Reading a designed interface: Heat shock protein C and a helical minibinder

The target is Heat shock protein C from Deinococcus, possibly one domain of it.

Target sequence: MTKWPPFLYREQVYDLSHLDGFTCEYLKPAQDGKPAVTYRVFVHFGHHCFTEKKKPGDDPALEYRHVTNRDYRSFDTLRYELSRQLPALVRDLMGRKCFHTGHGNSFTIEVTSREGEQVEYEVYFKPYKEQGSRQLRLIVESAFPRDADRLENRPRTKPVKFEFLLYNTQMNRPVKVQR

Starting binder, the first current lead: GDEELRETLRLAEEIIKKGDPEAAKIAEEAVELVRSRLSKEEAIRRFKEIYLEYVRKAPNPEKAKLYQDLLTVLFYAAIYLEEKYGFSASKVLQ

A model of the two together, with the target as the first chain:
């Protein structure tokens, strides 16, 4: 989905237009005898960026219906509020360490607090080429806060540069997991 | 993909078939909006206005949820059809 309608809960309106899809240009400057490269990527977001798996006792009014109706989710205000930073984080991916999740061609970035080294927010994304147009695309599949007592469970892969992900995606090459 | 669209439209049909007269009005307004010659941006804005009008004015929480689910599904279908085919979503909803 490339556009999101607002979500209404009781009398509160939650605008979701900050998660509307947009085109981002990523510049790799000329370096080491290689020319500068610009990647045009269409970025879009999945509803897991603002929903959580439905739990027993959740208010039924929070139920979020997606297009498949197979995914029982509840609208989550904390995920929603944190998702406001997602467009800026995505625009900054060239400057961030990315980590292979070990599953498919899926990657994550970790956002830490100003005060310390605690991971506060994890963003999961997948670069791909659209089948018809062969346009470079980026789906942010999910993003959620990380509980501090779960830090030892984060991926153990070596960081990869986002430019490398874009290059391999453009060339139809999966990125190998490196540990 | 096309399977996701079919499931989306099936869900919308199920909601409308529950016989709520406001649900039928919502579907008619959404179809008329898609048939209009408004720009894509204007159509999306008007869709969101219809969304808020019907959901906020629902007579009870069950109806509010029903209208929200219907509008969300119709919004997805309209955006998908416009982006992929450049078609009016109205033909698919019939």
């Amino acid at each position: 989905m490339t556009k999101w309608p607002p979500f209404l809960y009781r009398e509160q309106v939650y605008d979701l237009s900050h998660l509307d899809g947009f085109t981002c240009e990523y510049l790799k400057p000329a370096q080491d005898g290689k020319p500068a490269v610009t990647y045009r990527v269409f970025v879009h977001f999945g509803h897991h960026c603002f929903t959580e798996k439905k739990k027993p006792g959740d208010d039924p009014a929070l139920e979020y219906r997606h297009v498949t109706n197979r995914d029982y989710r509840s609208f989550d205000t904390l995920r929603y509020e944190l998702s406001r930073q997602l467009p800026a984080l995505v625009r900054d991916l060239m400057g961030r360490k990315c980590f292979h999740t070990g599953h498919g061609n899926s990657f994550t970035i970790e956002v830490t607090s100003r005060e310390g080294e605690q991971v506060e927010y994890e963003v999961y994304f997948k670069p791909y080429k659209e089948q018809g147009s062969r346009q470079l695309r980026l789906i942010v599949e999910s993003a959620f806060p990380r509980d501090a007592d779960r830090l030892e469970n984060r991926p153990r892969t070596k960081p990869v540069k986002f430019e490398f992900l874009l290059y391999n995606t453009q060339m139809n090459r999966p990125v190998k997991v490196q540990r | 993909g096309d399977e996701e669209l079919r499931e989306t439209l099936r869900l919308a049909e199920e909601i409308i078939k529950k016989g709520d007269p406001e649900a039928a009005k919502i579907a008619e307004e959404a179809v008329e909006l898609v048939r209009s010659r408004l720009s894509k941006e204007e159509a999306i804005r008007r869709f969101k206005e219809i969304y808020l009008e019907y959901v906020r004015k629902a007579p009870n929480p069950e109806k509010a949820k029903l209208y929200q689910d219907l509008l969300t599904v119709l919004f997805y279908a309209a955006i998908y059809l416009e982006e992929k085919y450049g078609f009016s979503a109205s033909k698919v909803l019939q």

Every structure here is a computer model, and every verdict on binding is a prediction from a modeled interface score, not a laboratory measurement.

Problem: K65, on the binder's helix 4, hydrogen-bonds to the backbone of the target's E63 and lies against that residue. Does binding survive K65->S intact?

Solution: No, it is predicted to weaken. The model cannot place the mutant reliably, so no contact of S65 can be trusted. A likely reason is size and charge: serine is much shorter than lysine and carries no positive charge to offer E63. The current lead stays as it was.

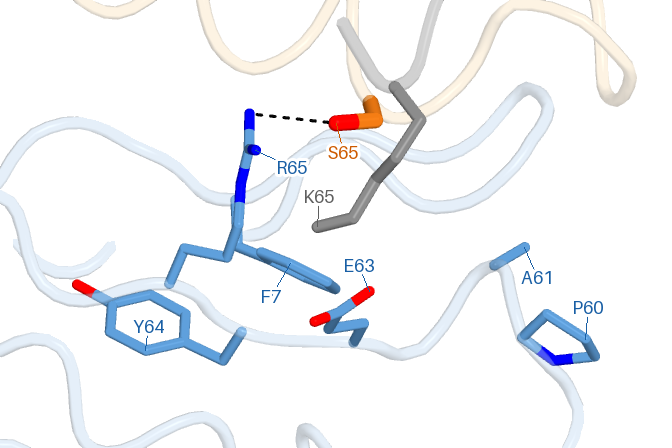
K65->S on the binder, old side chain gray and new one orange, with the target's F7, P60, A61, E63, Y64 and R65 in blue. Only one of the repeated predictions is pictured each time, with dashes for its possible hydrogen bonds; the description keeps to bonds found in a majority of the models.

Problem: R56, on the binder's helix 3, makes only slight contact with the target's L8 and V13. What consequence does R56->M have for the binding of the binder to the target?

Solution: Binding is predicted to become weaker. Methionine is uncharged and greasy, which might seem to suit L8 and V13, yet the model finds no dependable pose for it. The slight contacts of R56 do not explain the loss. R56 is kept.

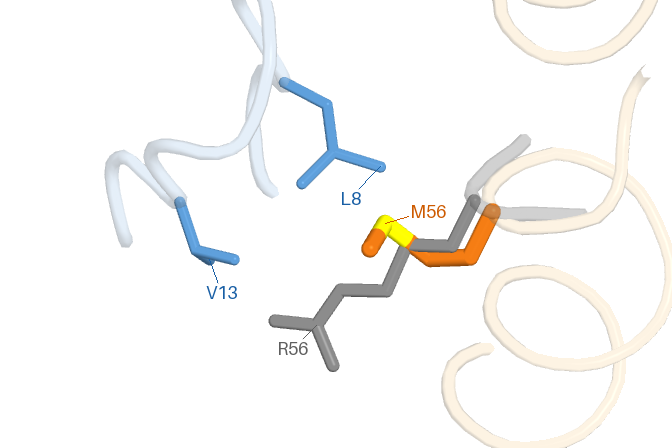
R56->M, laid onto the earlier design's pose, near the target's L8 and V13.

Problem: L52, on the binder's helix 3, sits against the target's P6, L8 and V13. Categorise L52->V: affinity-enhancing, affinity-reducing, or affinity-neutral.

Solution: Affinity-enhancing, by a large predicted margin. V52 keeps L8 and V13 but gives up P6. Elsewhere, the binder's T8 and L11 now reach the target's V67, while D69 loses its packing against the target's R65. Perhaps the smaller side chain, still hydrophobic, lets the helices settle better. V52 joins the current lead.

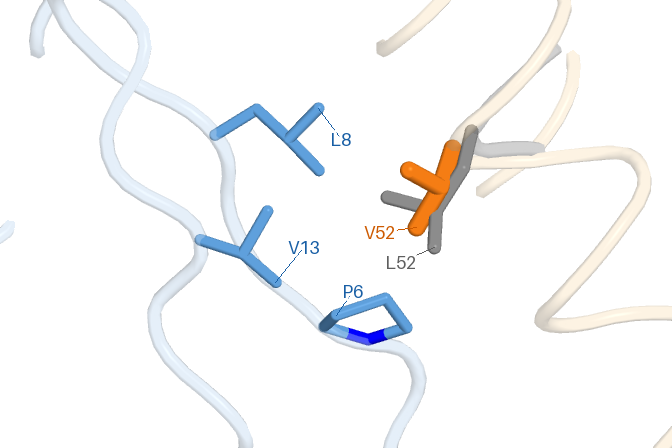
L52->V beside the target's P6, L8 and V13.

Problem: The next mutant carries two mutations. K40->Q is on the binder's helix 3, where K40 has no steady target contact. Q68->W is on helix 4, where Q68 touches the target's F7 and hydrogen-bonds to the backbone of L8. Does the pair reduce the binder's affinity for the target?

Solution: Yes, affinity is predicted to drop sharply, and the pose is no longer trustworthy. Tryptophan is far bulkier than glutamine and lacks its amide, so the bond to L8 may be lost, though the pair does not show which mutation matters. Neither is kept.

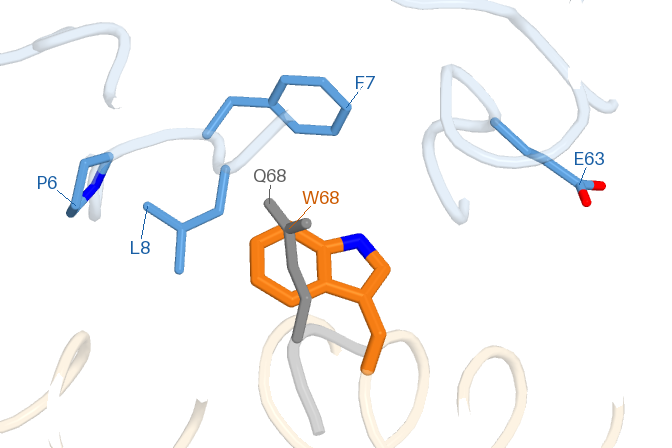
Q68->W near the target's P6, F7, L8 and E63.

Problem: E7, on the binder's helix 1, lightly grazes the target's V67 and R70; E41, on helix 3, has no steady contact. Does binding survive E7->L with E41->D intact?

Solution: Yes, and it is predicted to improve. L7 still only grazes V67, and D41 touches nothing steadily. Other contacts shift: the binder's K48 gains a hydrogen bond to the backbone of the target's W4, Q68 reaches L8 and F75 reaches M1, while L11 loses V67 and Y76 loses W4 and its bond to Y64. A hydrophobic leucine may suit V67 better than a charged glutamate, but the two mutations are not separated. Both enter the current lead.

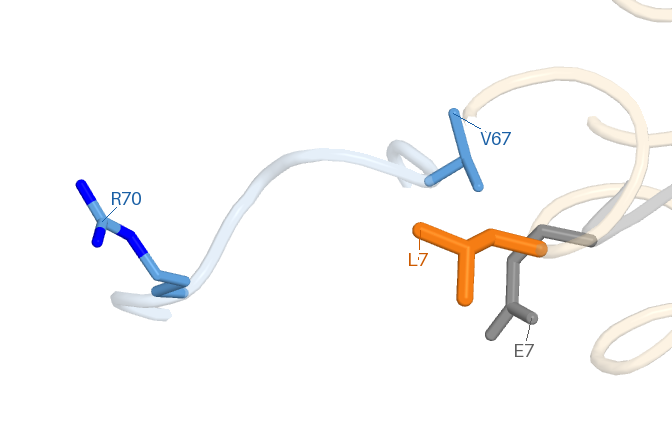
E7->L near the target's V67 and R70.

Problem: R56, still grazing the target's L8 and V13, now also brushes E11. What consequence does R56->N have for the binding of the binder to the target?

Solution: Binding is predicted to become much weaker, with no dependable pose. Asparagine is shorter and uncharged, so it may reach the target less well, but such light contacts hardly account for so large a drop. R56 stays.

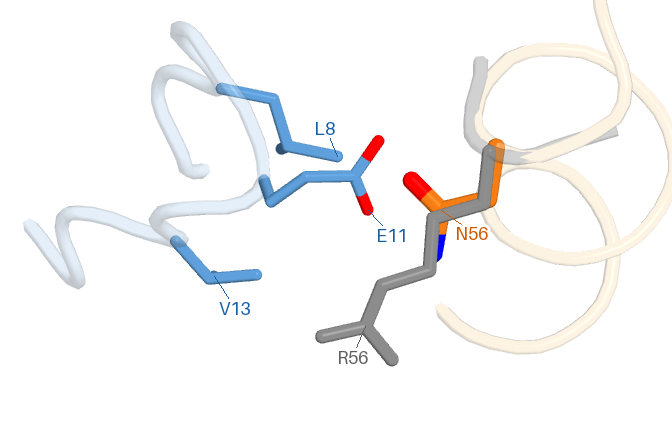
R56->N, laid onto the earlier design's pose, near the target's L8, E11 and V13.

Problem: Three mutations come together. I15->W is on the binder's helix 1, away from steady target contact. F75->S and E83->H are on helix 4, where F75 rests against the target's M1, K3, W4 and P5, and E83 against T2. Categorise the trio: affinity-enhancing, affinity-reducing, or affinity-neutral.

Solution: Affinity-reducing, and strongly so by prediction. The modeled pose is unreliable. Serine is small and polar, so swapping it for F75 probably gives up a broad aromatic contact, though the other two mutations may share the blame. None is adopted.

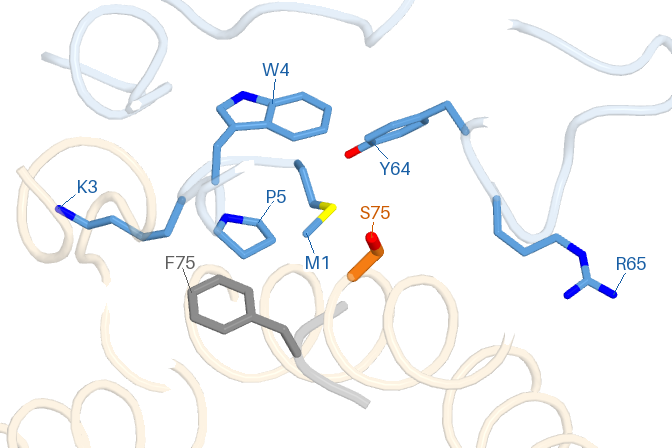
F75->S, laid onto the earlier design's pose, near the target's M1, K3, W4, P5, Y64 and R65.

Problem: The next mutant combines I15->T on the binder's helix 1, K48->T on helix 3 and D69->A on helix 4. I15 has no steady target contact, K48 hydrogen-bonds to the backbone of the target's W4 and touches P6, and D69 forms a salt bridge with R65. Does this trio reduce the binder's affinity for the target?

Solution: Yes, affinity is predicted to fall steeply, and no clear pose emerges. Alanine has no charge with which to pair R65, which probably hurts, but the trio cannot be untangled. The lead is unchanged.

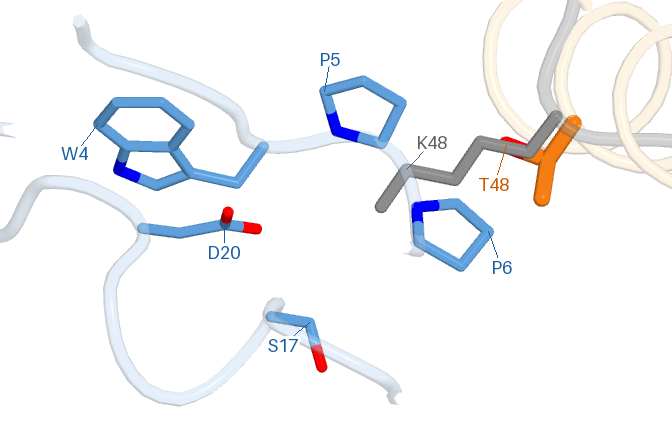
K48->T near the target's W4, P5, P6, S17 and D20.

Problem: L11, on the binder's helix 1, touches the target's R65; D41, on helix 3, has no steady contact; Y76, on helix 4, covers M1 and V67. Does binding survive L11->I, D41->E and Y76->H intact?

Solution: Yes, and it is predicted to improve. I11 holds R65 and adds V67, while H76 keeps M1 but lets V67 go. The binder's K65 gains a salt bridge with the target's E63, and I79 gains M1 as F75 loses it. It may be that the smaller H76 leaves V67 to I11, though no mutation earns the credit alone. All three are carried forward, returning position 41 to its original glutamate.

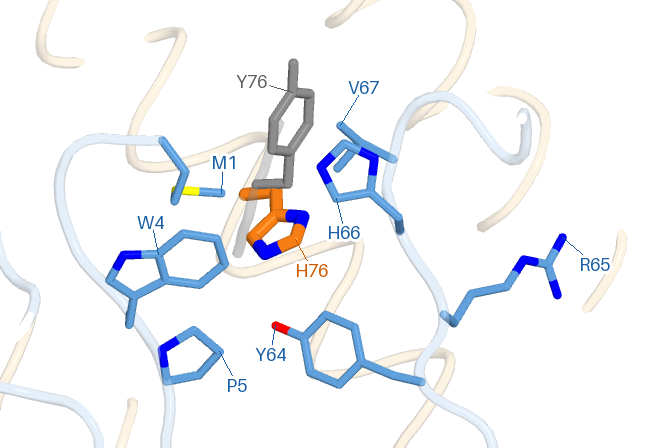
Y76->H near the target's M1, W4, P5, Y64, R65, H66 and V67.

Problem: On the binder's helix 4, Q68 touches the target's F7 and L8 and hydrogen-bonds to the backbone of L8, while F75 lies against K3, W4 and P5. What consequence does Q68->R with F75->L have for the binding of the binder to the target?

Solution: Binding is predicted to become far weaker, and the pose is unreliable. Arginine brings a charge next to two hydrophobic residues, and leucine lacks an aromatic ring; either could contribute. Q68 and F75 remain.

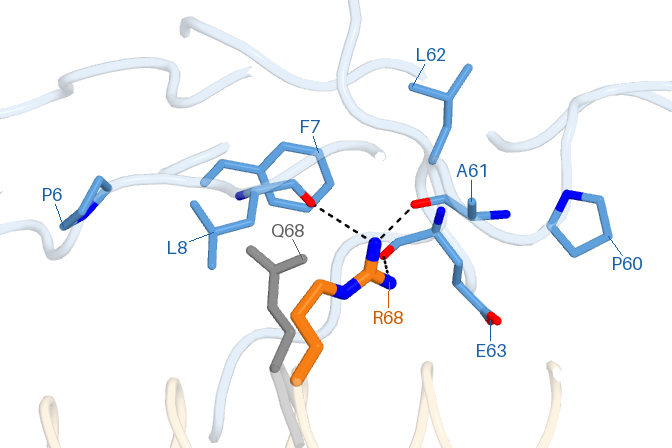
Q68->R near the target's P6, F7, L8, P60, A61, L62 and E63.

Problem: H76, on the binder's helix 4, touches the target's M1, and E83, near the end of that helix, contacts and hydrogen-bonds to T2. Categorise H76->Y with E83->Y: affinity-enhancing, affinity-reducing, or affinity-neutral.

Solution: Affinity-reducing, with a large predicted loss and no settled pose. Y76 was tolerated in earlier leads, so the new Y83 may matter more: it replaces a small acid with a bulky ring. That remains a guess, since the two were changed together. Both are dropped.

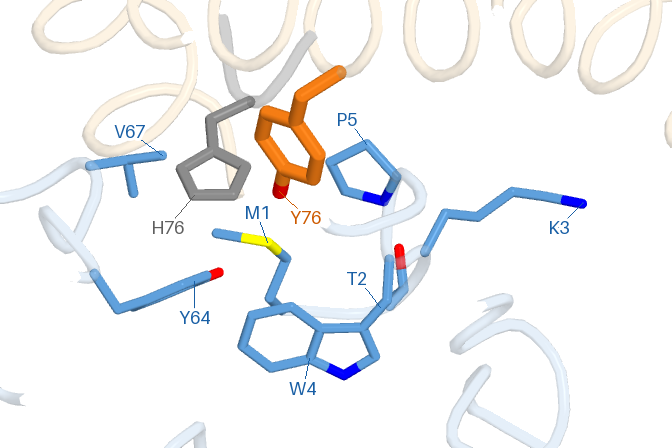
H76->Y near the target's M1, T2, K3, W4, P5, Y64 and V67.

Problem: Two positions on the binder's helix 3 change: K40->P, where K40 grazes the target's K3, and R56->L, where R56 grazes L8, E11 and V13. Does this pair reduce the binder's affinity for the target?

Solution: Yes, affinity is predicted to drop greatly. L56 actually gains firmer contact with L8 and V13, but P40 touches nothing steadily. The binder's Y51 loses P5 and L8, and its hydrogen bond moves from the backbone of P6 to that of L8. I11 gains N69 and K65 gains A61. Proline tends to disrupt helices, which may have shifted Y51. The lead stands.

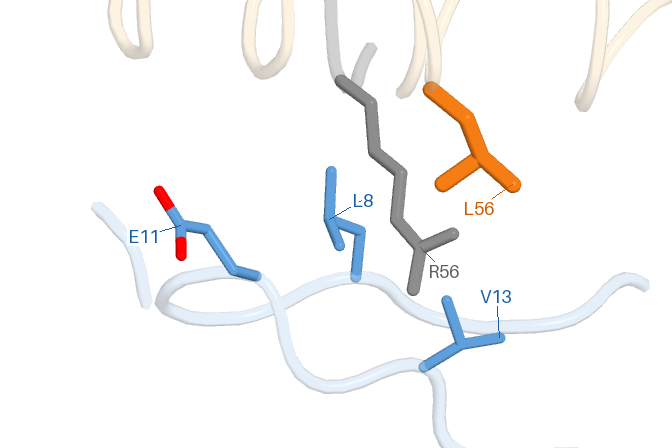
R56->L near the target's L8, E11 and V13.

Problem: R56, on the binder's helix 3, still grazes the target's L8, E11 and V13, and D69, on helix 4, rests against R65. Does binding survive R56->Y with D69->N intact?

Solution: No, it is predicted to weaken severely, and the model commits to no pose. Asparagine is close to aspartate in size but uncharged, so a weaker pull on R65 is one plausible cause. The role of Y56 stays unresolved. Neither mutation is kept.

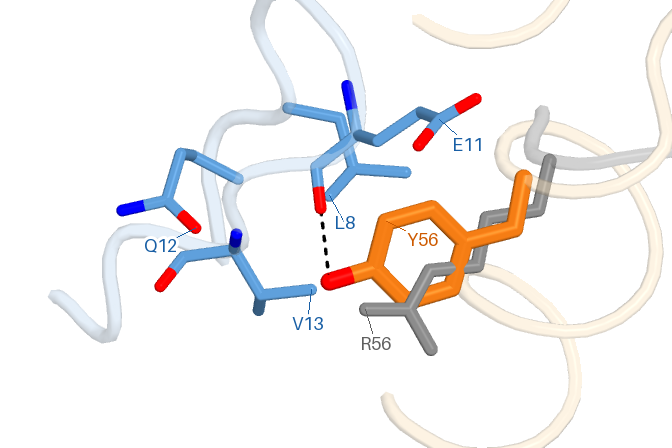
R56->Y near the target's L8, E11, Q12 and V13.

Problem: On the binder's helix 3, Y51 covers the target's P5, P6 and L8 and hydrogen-bonds to the backbone of P6, and V52 touches L8 and V13. On helix 4, K65 pairs with E63. What consequence does Y51->M, V52->Q and K65->N have for the binding of the binder to the target?

Solution: Binding is predicted to become drastically weaker, without a reliable pose. The trio removes an aromatic hydroxyl, a hydrophobic side chain and a positive charge, each matched to its target neighbors. Their separate costs are unknown. The lead keeps all three originals.

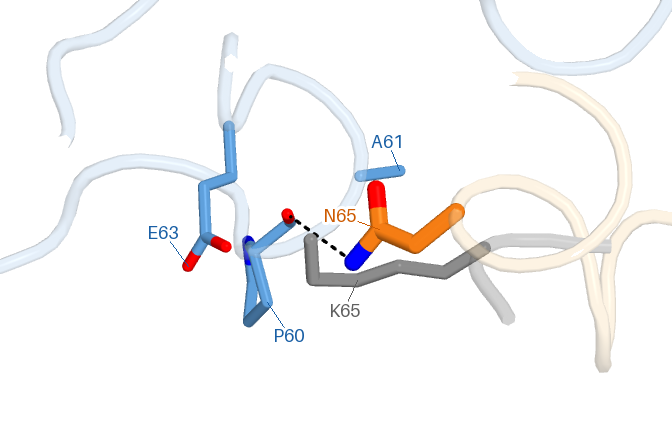
K65->N near the target's P60, A61 and E63.

Problem: R56, on the binder's helix 3, grazes the target's L8, E11 and V13. Categorise R56->K, which keeps the positive charge: affinity-enhancing, affinity-reducing, or affinity-neutral.

Solution: Affinity-reducing, again by a large predicted margin. K56 makes firmer contact with L8, yet the binder's K65 loses its salt bridge with the target's E63. Charge alone evidently does not replace arginine here, and the local contacts do not say why. R56 is retained.

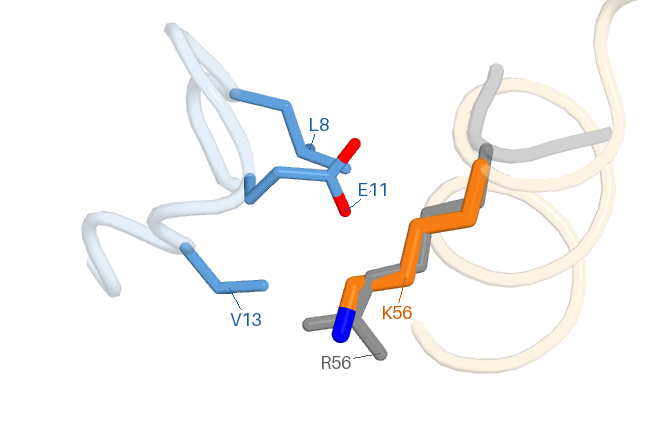
R56->K near the target's L8, E11 and V13.

Problem: I11, on the binder's helix 1, touches the target's R65 and V67; on helix 3, I44 touches K3 and R56 grazes L8, E11 and V13. Does the combination I11->V, I44->L and R56->Y reduce the binder's affinity for the target?

Solution: Yes, affinity is predicted to decrease greatly, with no trustworthy pose. I11->V and I44->L are mild swaps between hydrophobic residues, so the larger change at R56 is a natural suspect, but not a proven one. The lead is untouched.

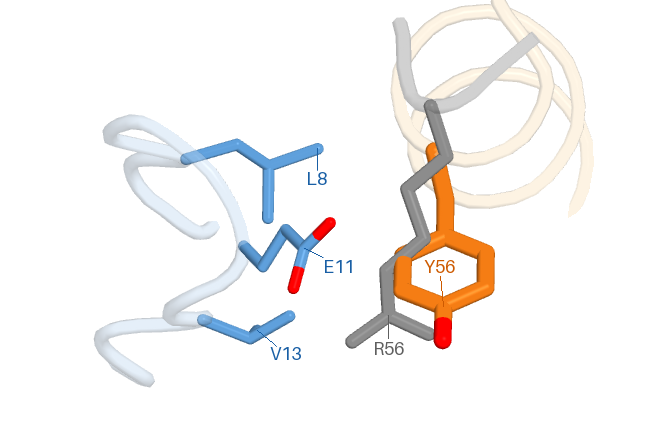
R56->Y, from the triple mutant, near the target's L8, E11 and V13.

Problem: K48, on the binder's helix 3, touches the target's P6, while Q68, on helix 4, touches F7 and L8 and hydrogen-bonds to the backbone of L8. Does binding survive K48->R with Q68->M intact?

Solution: No, it is predicted to weaken markedly, and the pose is not dependable. Methionine could still meet F7 and L8 but has no amide for the hydrogen bond, a possible cause. K48->R keeps its charge, yet its share is unknown. Both are rejected.

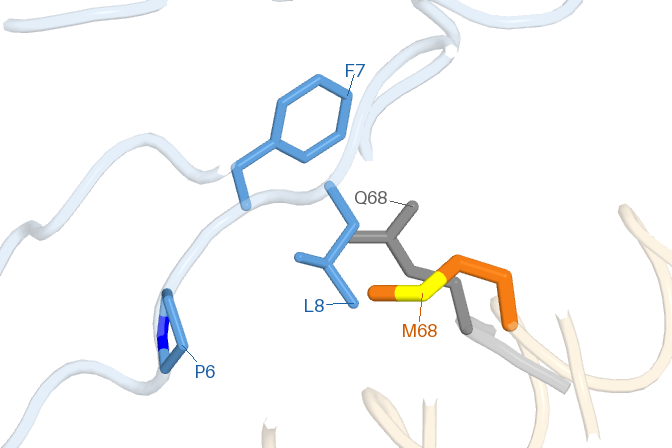
Q68->M near the target's P6, F7 and L8.

Problem: L7, on the binder's helix 1, lightly grazes the target's V67. What consequence does L7->Q have for the binding of the binder to the target?

Solution: Binding is predicted to become much weaker. Q7 still grazes V67, while the binder's K65 gains A61 but loses its salt bridge with the target's E63. A polar glutamine may suit V67 less than leucine does, though so light a contact hardly explains the size of the loss. L7 stays.

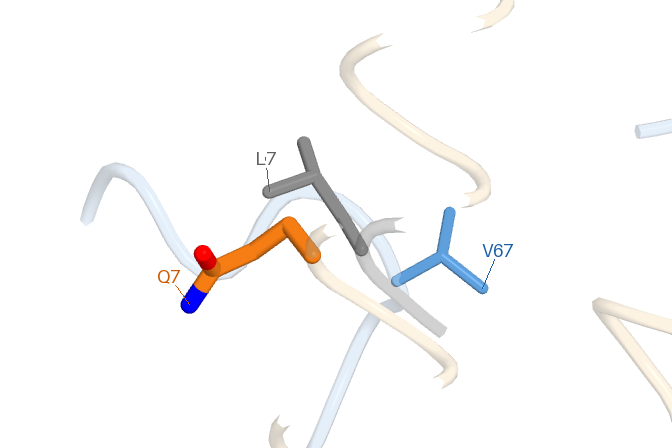
L7->Q near the target's V67.

The best design overall is the lead that came from L11->I, D41->E and Y76->H. It differs from the start by E7->L, L11->I, L52->V and Y76->H, and its predicted binding is far stronger.

Final binder: GDEELRLTLRIAEEIIKKGDPEAAKIAEEAVELVRSRLSKEEAIRRFKEIYVEYVRKAPNPEKAKLYQDLLTVLFHAAIYLEEKYGFSASKVLQ

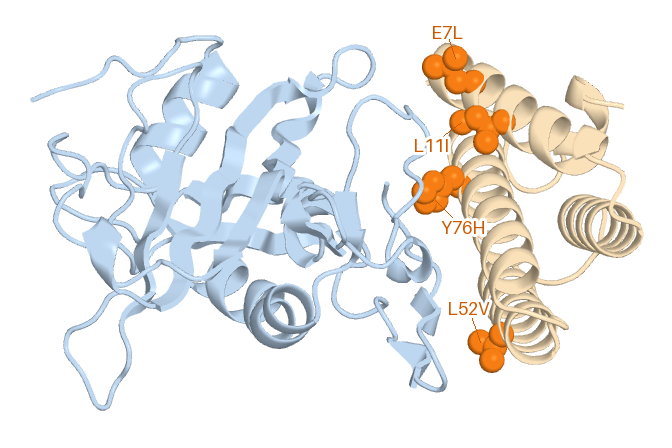
The whole final complex, target pale blue and binder pale orange, with the side chains that differ from the start as orange spheres.

What does this target want from a binder? The predictions favor a hydrophobic patch facing its first strand and the loop before it. Y51 covers P5, P6 and L8, V52 meets L8 and V13, and F75 spans K3, W4 and P5. A compact hydrophobic residue at 52 has the clearest support, since L52->V helped alone. Keeping aromatic rings at 51 and 75 is sensible, but their replacements were tested only in company.

Around that patch, polar and charged partners appear to matter. Position 65 favors a lysine facing E63, and losing it alone was costly. An acid at 69 facing R65, an amide at 68 facing the backbone of L8, and an acid at 83 facing T2 all look worth keeping, with doubt because every change there came with others.

Position 56 is best left as arginine: M, N and K each failed alone, although its contacts are too light to explain why. Leucine at 7 is favored over glutamine, and isoleucine at 11 and histidine at 76 belong to a combination that helped. Above all, avoid judging a position only by how much it touches, and avoid trading a matched charge or amide for mere bulk.